Minibinder design against a bacterial inosose dehydratase

The binder covered a surface of inosose dehydratase made of exposed strand edges, flanking helices and a polar patch between them. The design was a 65-residue minibinder. Its structures and every effect on binding described here came from computation, and none was tested experimentally.

Target sequence: MTLCVKAHVGAAIWNTPTTLKVMEAVTSPAFGIDMDPSHIYRGGENPVEALAAVVHRVKHVHIRDCKGRQMNPGKPEMQANGRGDIDLLGYVRVLHENGYTGPLDLEVIGAKEYSVVQCAVIAAESRGHMQACLQACGAR

Starting binder sequence: QTPAERLERAFERAYRFMRRAQRRLAELFGSPRVGQIAALVYDDEGNFVDELWLDGDSPHFRLDL

A model of the two together, with the target as the first chain:
Amino acid sequence: MTLCVKAHVGAAIWNTPTTLKVMEAVTSPAFGIDMDPSHIYRGGENPVEALAAVVHRVKHVHIRDCKGRQMNPGKPEMQANGRGDIDLLGYVRVLHENGYTGPLDLEVIGAKEYSVVQCAVIAAESRGHMQACLQACGAR
Amino acid sequence: QTPAERLERAFERAYRFMRRAQRRLAELFGSPRVGQIAALVYDDEGNFVDELWLDGDSPHFRLDL
């Protein structure tokens, strides 16, 4: 079992400096970082650069997009990979080049009341975009 | 114990560790809202099985890439 913390916009751990503080305080190999580029981007940082700074401790990844840098990531369908501003190709290139083989999850904020079909469309669009990114960087 | 009872005990242990980690991080940062905390579960062969989120309730979709 491995524990992870995810940096989250609006929380005490929300950016690269605060994530590094956690990593310095907790050195156990059973503790790692979950990276979500949407939270990092909405917090004001470049997600690709932030990922590169912490990738050696990353054990889990949320992979999703967002348009703009607002606290609220927008409607669920606007969180789909490829719909926003985030350099997701650069993001997965960093993961691939650093040997990340862990999970890739899409978290869709605000989709509790969406139908199974609506969620499946968002997930399929998001997966298709990430497949193309992985092909472009030679990981597929 | 049955397989289901073993699984329930493993989740209870994971939840206890996550709460402890949350308390330690809250002390370190002087804030109760530290971020989101997960436990990653692996089988005996080291395969990823599942994740547990301390306070998460958003839908997650494994992209299986």
């Amino acid at each position: 079992m491995t524990l992870c913390v995810k940096a989250h916009v609006g929380a005490a751990i929300w950016n690269t400096p605060t994530t590094l503080k956690v990593m310095e305080a907790v050195t156990s190999p059973a503790f790692g970082i979950d990276m979500d580029p949407s939270h990092i981007y909405r917090g004001g940082e470049n997600p690709v650069e932030a990922l590169a700074a912490v990738v050696h401790r990353v054990k889990h990844v949320h992979i999703r997009d967002c348009k703009g840098r607002q606290m609220n990531p927008g409607k669920p369908e606007m969180q789909a990979n490829g719909r926003g501003d985030i350099d997701l190709l650069g993001y997965v290139r960093v993961l691939h080049e650093n040997g990340y083989t862990g999970p890739l999850d899409l978290e869709v904020i605000g989709a509790k009341e969406y139908s199974v079909v609506q969620c499946a469309v968002i997930a399929a669009e998001s997966r298709g975009h990430m497949q193309a990114c992985l092909q472009a960087c030679g990981a597929r | 114990q049955t397989p289901a009872e073993r699984l329930e005990r493993a989740f209870e242990r994971a939840y206890r560790f996550m709460r402890r980690a949350q308390r330690r991080l809250a002390e370190l940062f002087g804030s109760p809202r530290v971020g989101q905390i997960a436990a990653l579960v692996y089988d005996d062969e080291g395969n990823f099985v599942d994740e547990l989120w301390l306070d998460g309730d958003s839908p997650h979709f494994r992209l299986d890439l």

At the start, the binder's first strand paired with target T2, C4 and K6, and its helix lay over target L3, V5 and V22. Its C-terminal stretch ran along target L104 to V108, and its second strand faced the polar patch of target D34, H60, H62 and D105. Each variant was compared with the reference, the best design up to that point. All swaps were in the binder.

Variant 1. Swapping E to Q at position 51 and L to R at position 65 left predicted affinity about the same. Q51 replaced a like-charge approach to target D105 with hydrogen bonds to D105 and target H60. R65, however, gave up the leucine's nonpolar contacts with target L104, M130 and L134. A gain and a loss may have cancelled, but neither swap was tried alone.

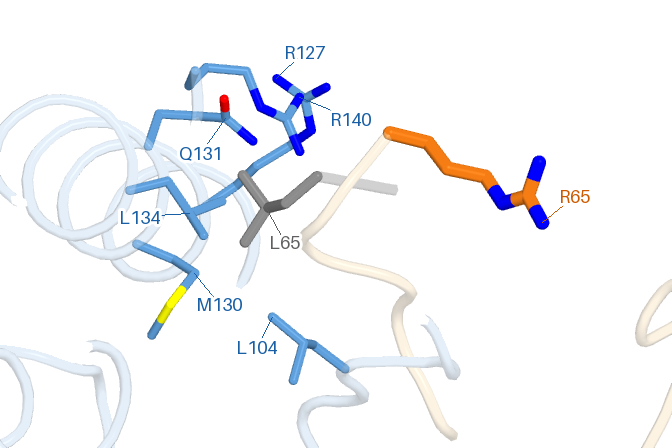
L to R at position 65 beside target L104, M130 and L134, with the old side chain gray, the new one orange and target residues blue. Here and below, any dashes link polar atoms that lie close in one sampled model; some don't hold up in repeat predictions, and the text doesn't count them.

Variant 2. With L to F at position 40 and F to M at position 61, the design ranked far worse. No reliable bound structure emerged. L40 had rested against target T2, C4, K59 and H60, and F61 against target L106, V108, C119 and A123. A rigid ring may have crowded the first site, though either swap could have been responsible.

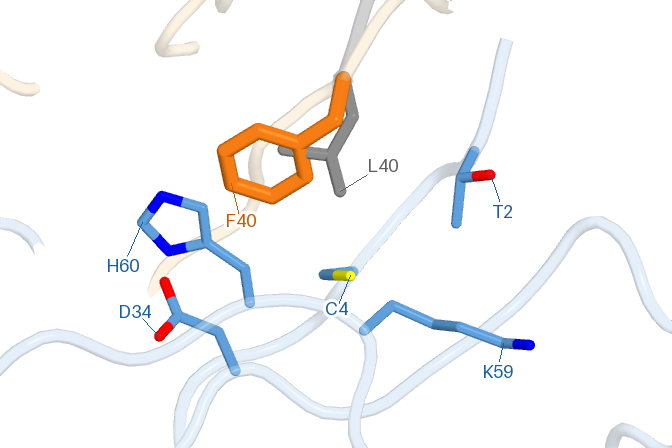
L to F at position 40, with target T2, C4, K59 and H60.

Variant 3. Three swaps, Q to W at position 36, A to V at position 39 and W to F at position 53, gave much lower predicted affinity. W36 kept the backbone pairing with target K6 but lost the glutamine's additional hydrogen bond. The smaller F53 retained target H62 while losing K6 and D34, and V39 still touched target M1. Binder L25 also lost target V5 and V22, so the cost may have been spread across the interface.

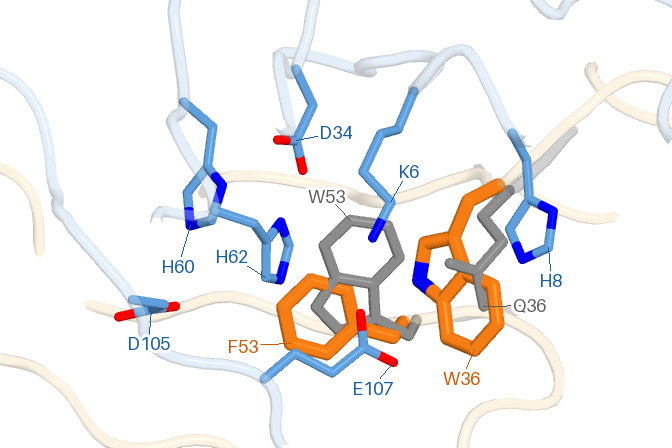
Q to W at position 36 and W to F at position 53, with target K6, H8, D34 and H62.

Variant 4. Changing F to I at position 48 and D to Y at position 57 was expected to hurt binding. I48 still met target P103, but Y57 found no lasting partner where the aspartate had formed a salt bridge with target K112. Losing that charge pair was a plausible cause, although it was not isolated.

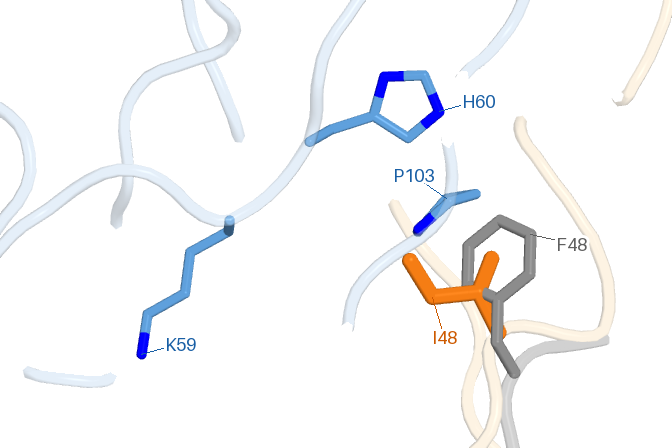
F to I at position 48, with target K59, H60 and P103.

Variant 5. The pair V to I at position 34 and G to Y at position 35 ranked far worse. The complex could not be modeled with confidence. In the reference, the backbone of V34 bonded to target I13, while G35 only grazed target K6, H8, A11 and I13. Glycine needs little room and permits unusual backbone angles, so this loop may have been unable to accommodate tyrosine.

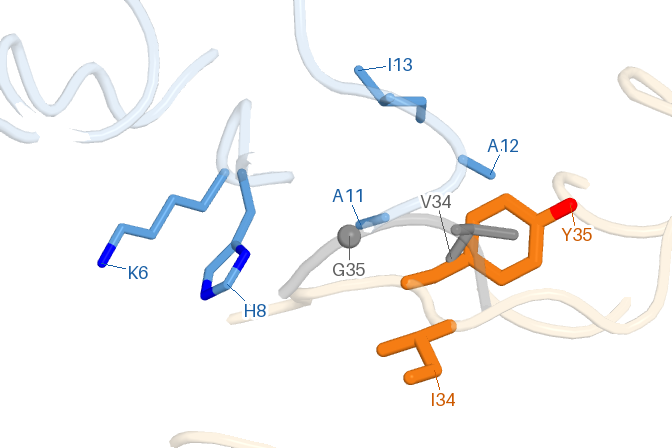
V to I at position 34 and G to Y at position 35, with target K6, H8, A11 and I13.

Variant 6. After R to M at position 33, P to D at position 59 and F to I at position 61, predicted affinity was lower. M33 kept its backbone bond to target A12 but lost contact with A11. The C-terminal stretch slid along the target: the backbone partner of position 59 moved from V108 to A111, and that of position 61 from L106 to V108. Removing the rigid proline may have allowed the slip.

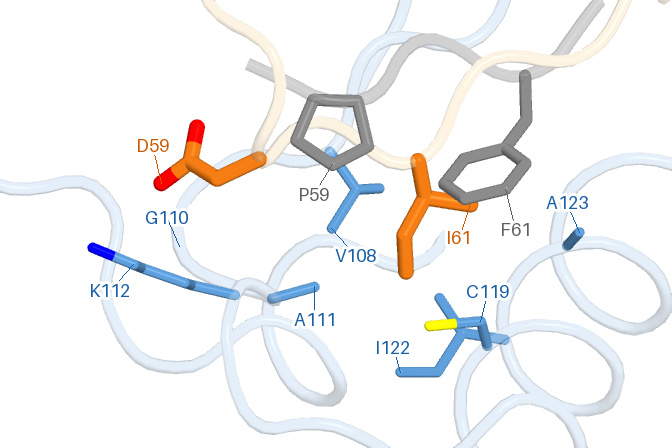
P to D at position 59 and F to I at position 61, with the old binder overlaid on the new pose near target V108, A111, K112 and C119.

Variant 7. On its own, F to I at position 61 made no clear difference to the ranking. I61 kept the backbone bond to target L106 and still touched A123, though it lost the ring's wider contacts. The site thus appeared to tolerate a smaller hydrophobic residue, and this swap alone did not account for variant 6.

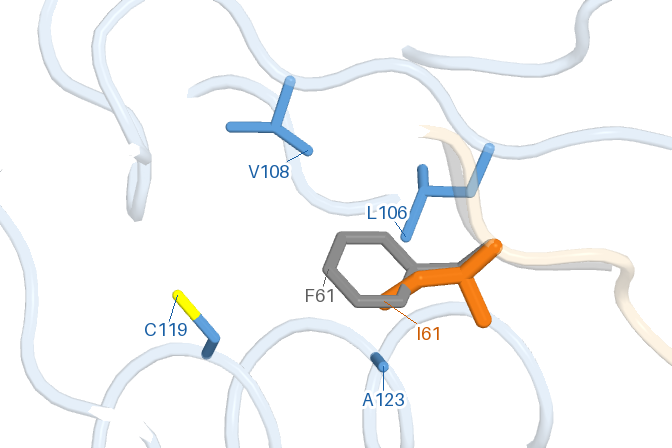
F to I at position 61, with target L106, V108, C119 and A123.

Variant 8. Swapping Q to D at position 36 was expected neither to help nor to hurt. A salt bridge to target K6 replaced the glutamine's hydrogen bond, and the backbone pairing held. Charged groups pay to shed water, which may have left the new pair worth no more than the neutral bond.

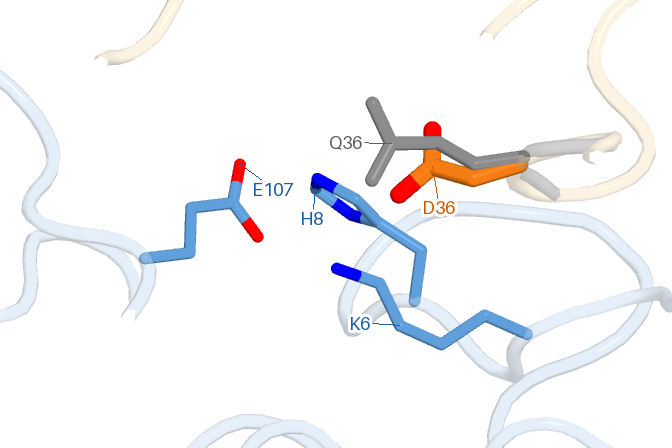
Q to D at position 36, with target K6, H8 and E107.

Variant 9. With Q to E at position 36, predicted affinity was essentially unchanged. E36 also formed a salt bridge with target K6, but its longer side chain approached the like charge of target E107. Together with variant 8, this suggested that an acid here offered no net advantage.

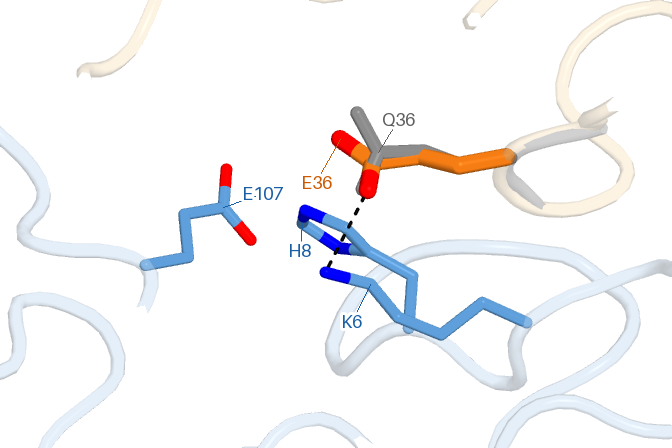
Q to E at position 36, with target K6, H8 and E107.

Variant 10. Combining L to V at position 25, G to E at position 35 and L to E at position 63 was expected to hurt badly. No dependable binding arrangement was found. L25 had covered target V5 and V22, and L63 had lain against target L106 and R127. Shortening the first, charging the second or adding a side chain at G35 could each have disrupted the fit.

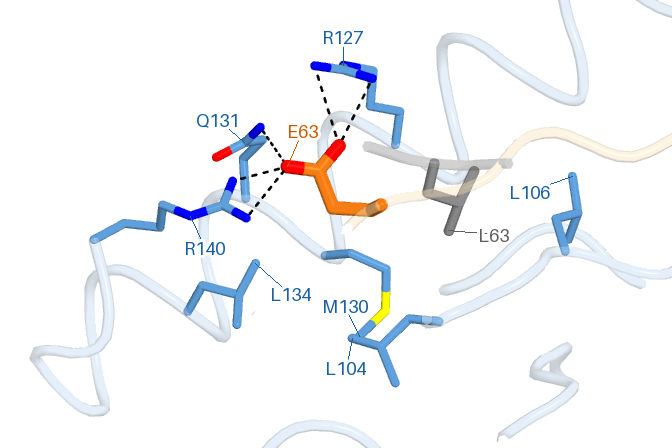
L to E at position 63, with target L104, L106, R127 and M130.

Variant 11. For A to L at position 21 and A to S at position 38, predicted affinity was higher, and this design became the reference. The alanine at 21 had scarcely reached target L3, whereas leucine pressed against both L3 and target F31. S38 simply kept the backbone bond to target C4. Better hydrophobic filling was the likelier explanation, although the swaps were not separated and binder E51 also gained hydrogen bonds to target H60 and H62.

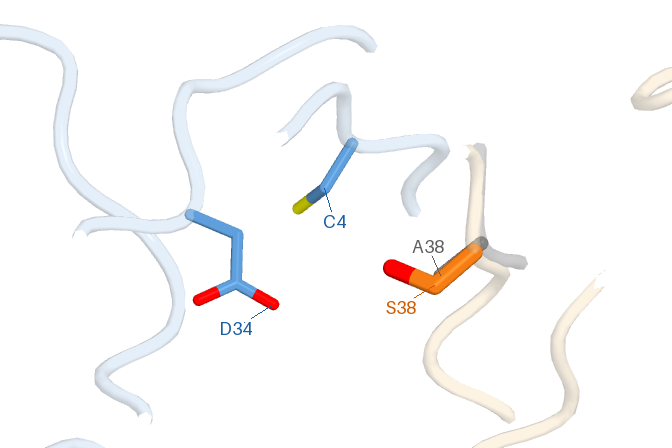
A to S at position 38, with target C4 and D34.

Variant 12. Changing F to Y at position 17 ranked level with the new reference. Both rings lay against target M1 and L3, and the added hydroxyl found no hydrogen-bond partner on the target. The swap was not kept.

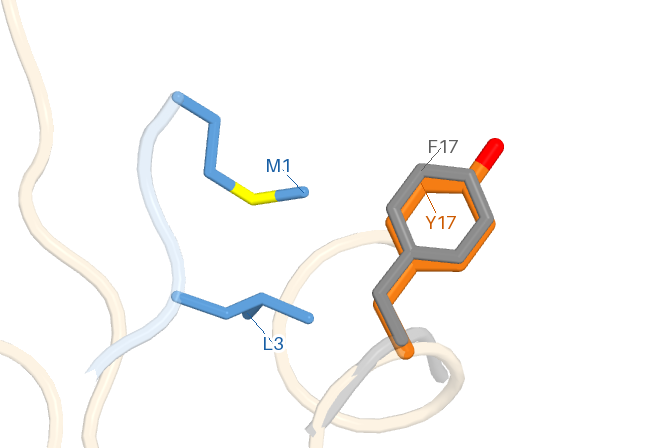
F to Y at position 17, with target M1 and L3.

Variant 13. The swaps F to E at position 17, E to P at position 51 and G to D at position 56 ranked better, and all three were carried forward. E17 still touched target M1 and L3, so a ring seemed unnecessary there. P51 stayed against target H60, giving up hydrogen bonds but removing a negative charge near target D34 and D105. That relief may have outweighed the new like-charge approach of D56 to target E107, which also gained a hydrogen bond from binder S58. No single swap could be credited.

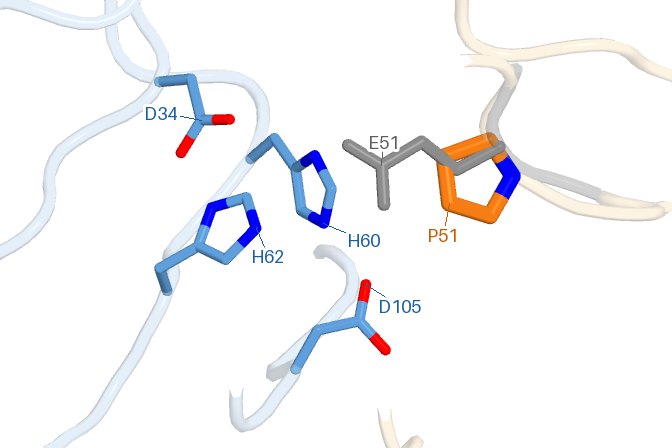
E to P at position 51, with target D34, H60, H62 and D105.

Variant 14. A single swap, M to S at position 18, was expected to help, and it joined the reference. Both side chains only brushed target L3. Elsewhere, binder I37 gained contact with target V5 and binder A39 lost target M1. The helix and strand may have settled differently, but the contacts did not clearly explain the gain.

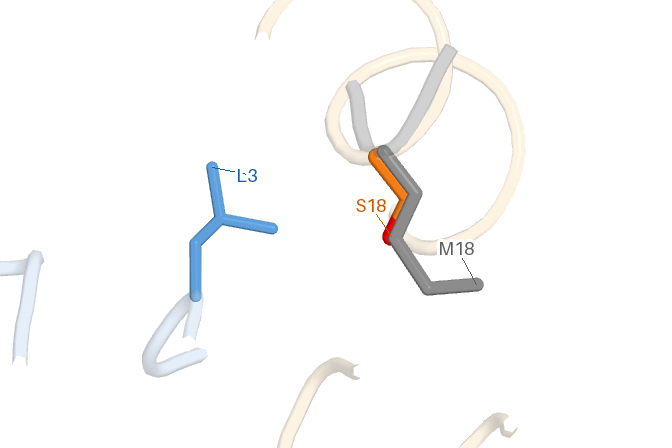
M to S at position 18, with target L3.

Variant 15. With R to K at position 24, V to M at position 34 and L to A at position 40, predicted affinity was far lower. K24 lost the arginine's hydrogen bond to the backbone of target A25, and M34 lost the backbone bond to target I13. The first strand slipped by two residues, pairing A40 with target C4 instead of T2. The leucine, lodged against target K59 and H60, may have helped hold that alignment.

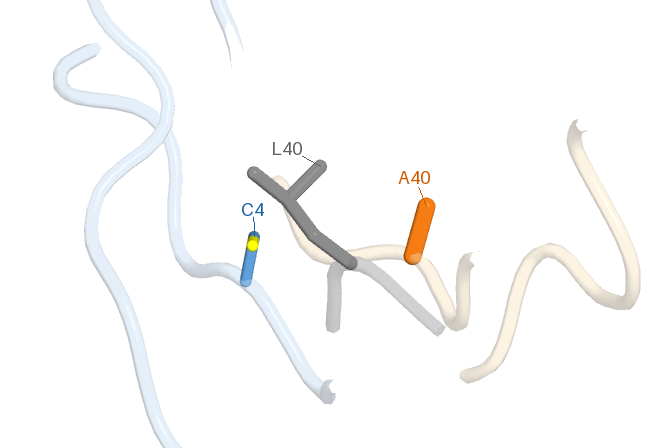
L to A at position 40, with the old binder overlaid on the new pose near target C4.

Variant 16. Introducing S to K at position 58, L to W at position 63 and L to Y at position 65 ranked much worse. K58 formed a salt bridge with target E107, and W63 added contact with target M130. Y65, however, turned toward target H96 and Y100, leaving R127, M130 and Q131, while binder P59 lost its backbone bond to target V108. The larger rings may have strained the tail, with the new contacts failing to compensate.

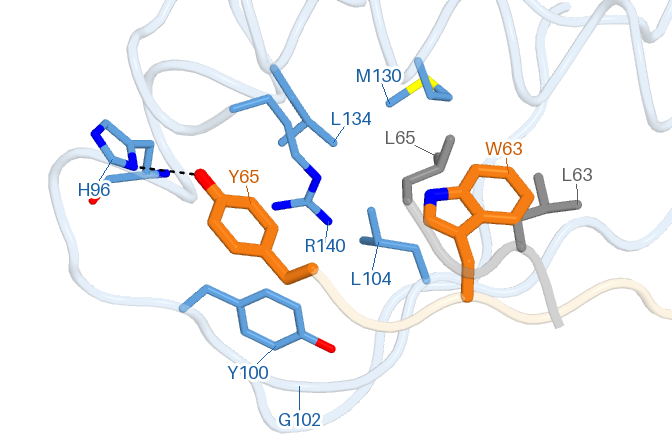
L to W at position 63 and L to Y at position 65, with the old binder overlaid on the new pose near target H96, Y100, L104 and M130.

The best design overall was variant 14, which combined the swaps from variants 11, 13 and 14. It ranked far better than the start, and its interface was predicted with confidence.

Final binder sequence: QTPAERLERAFERAYRESRRLQRRLAELFGSPRVGQISALVYDDEGNFVDPLWLDDDSPHFRLDL

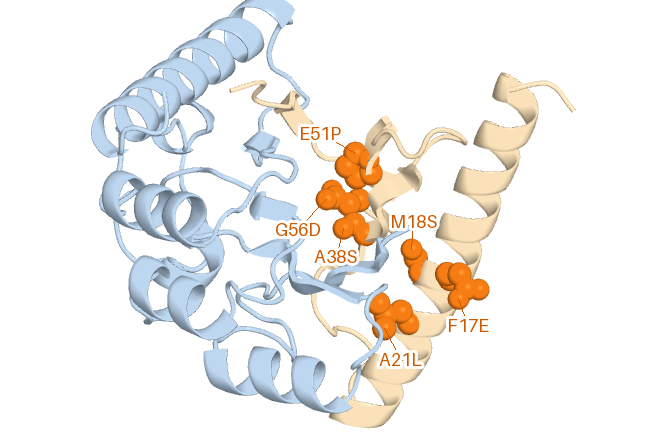
The final complex, with the target pale blue, the binder pale orange and side chains that differ from the start as orange spheres.

The predictions favored a binder that kept its backbone aligned along both target edges: binder positions 34, 36, 38 and 40 against target I13, K6, C4 and T2, and positions 59, 61 and 63 against target V108, L106 and L104. Around that frame they favored hydrophobic side chains of fitting size. The best design used leucine at 21 for target L3 and F31, L25 and F29 on the neighboring surface, and leucines at 40, 63 and 65. Position 61 accepted phenylalanine or isoleucine.

Near the polar patch, the favored combination had an uncharged residue at 51, tryptophan at 53 and aspartate at 57 for target K112. Serine was preferred to methionine at 18, while positions 17 and 36 allowed some variety. The changes to avoid were a side chain at G35, resizing L40, replacing P59 and placing large rings at 63 and 65, though each was seen only alongside other swaps. New salt bridges did not by themselves raise predicted affinity, and every variant that slipped out of alignment ranked worse.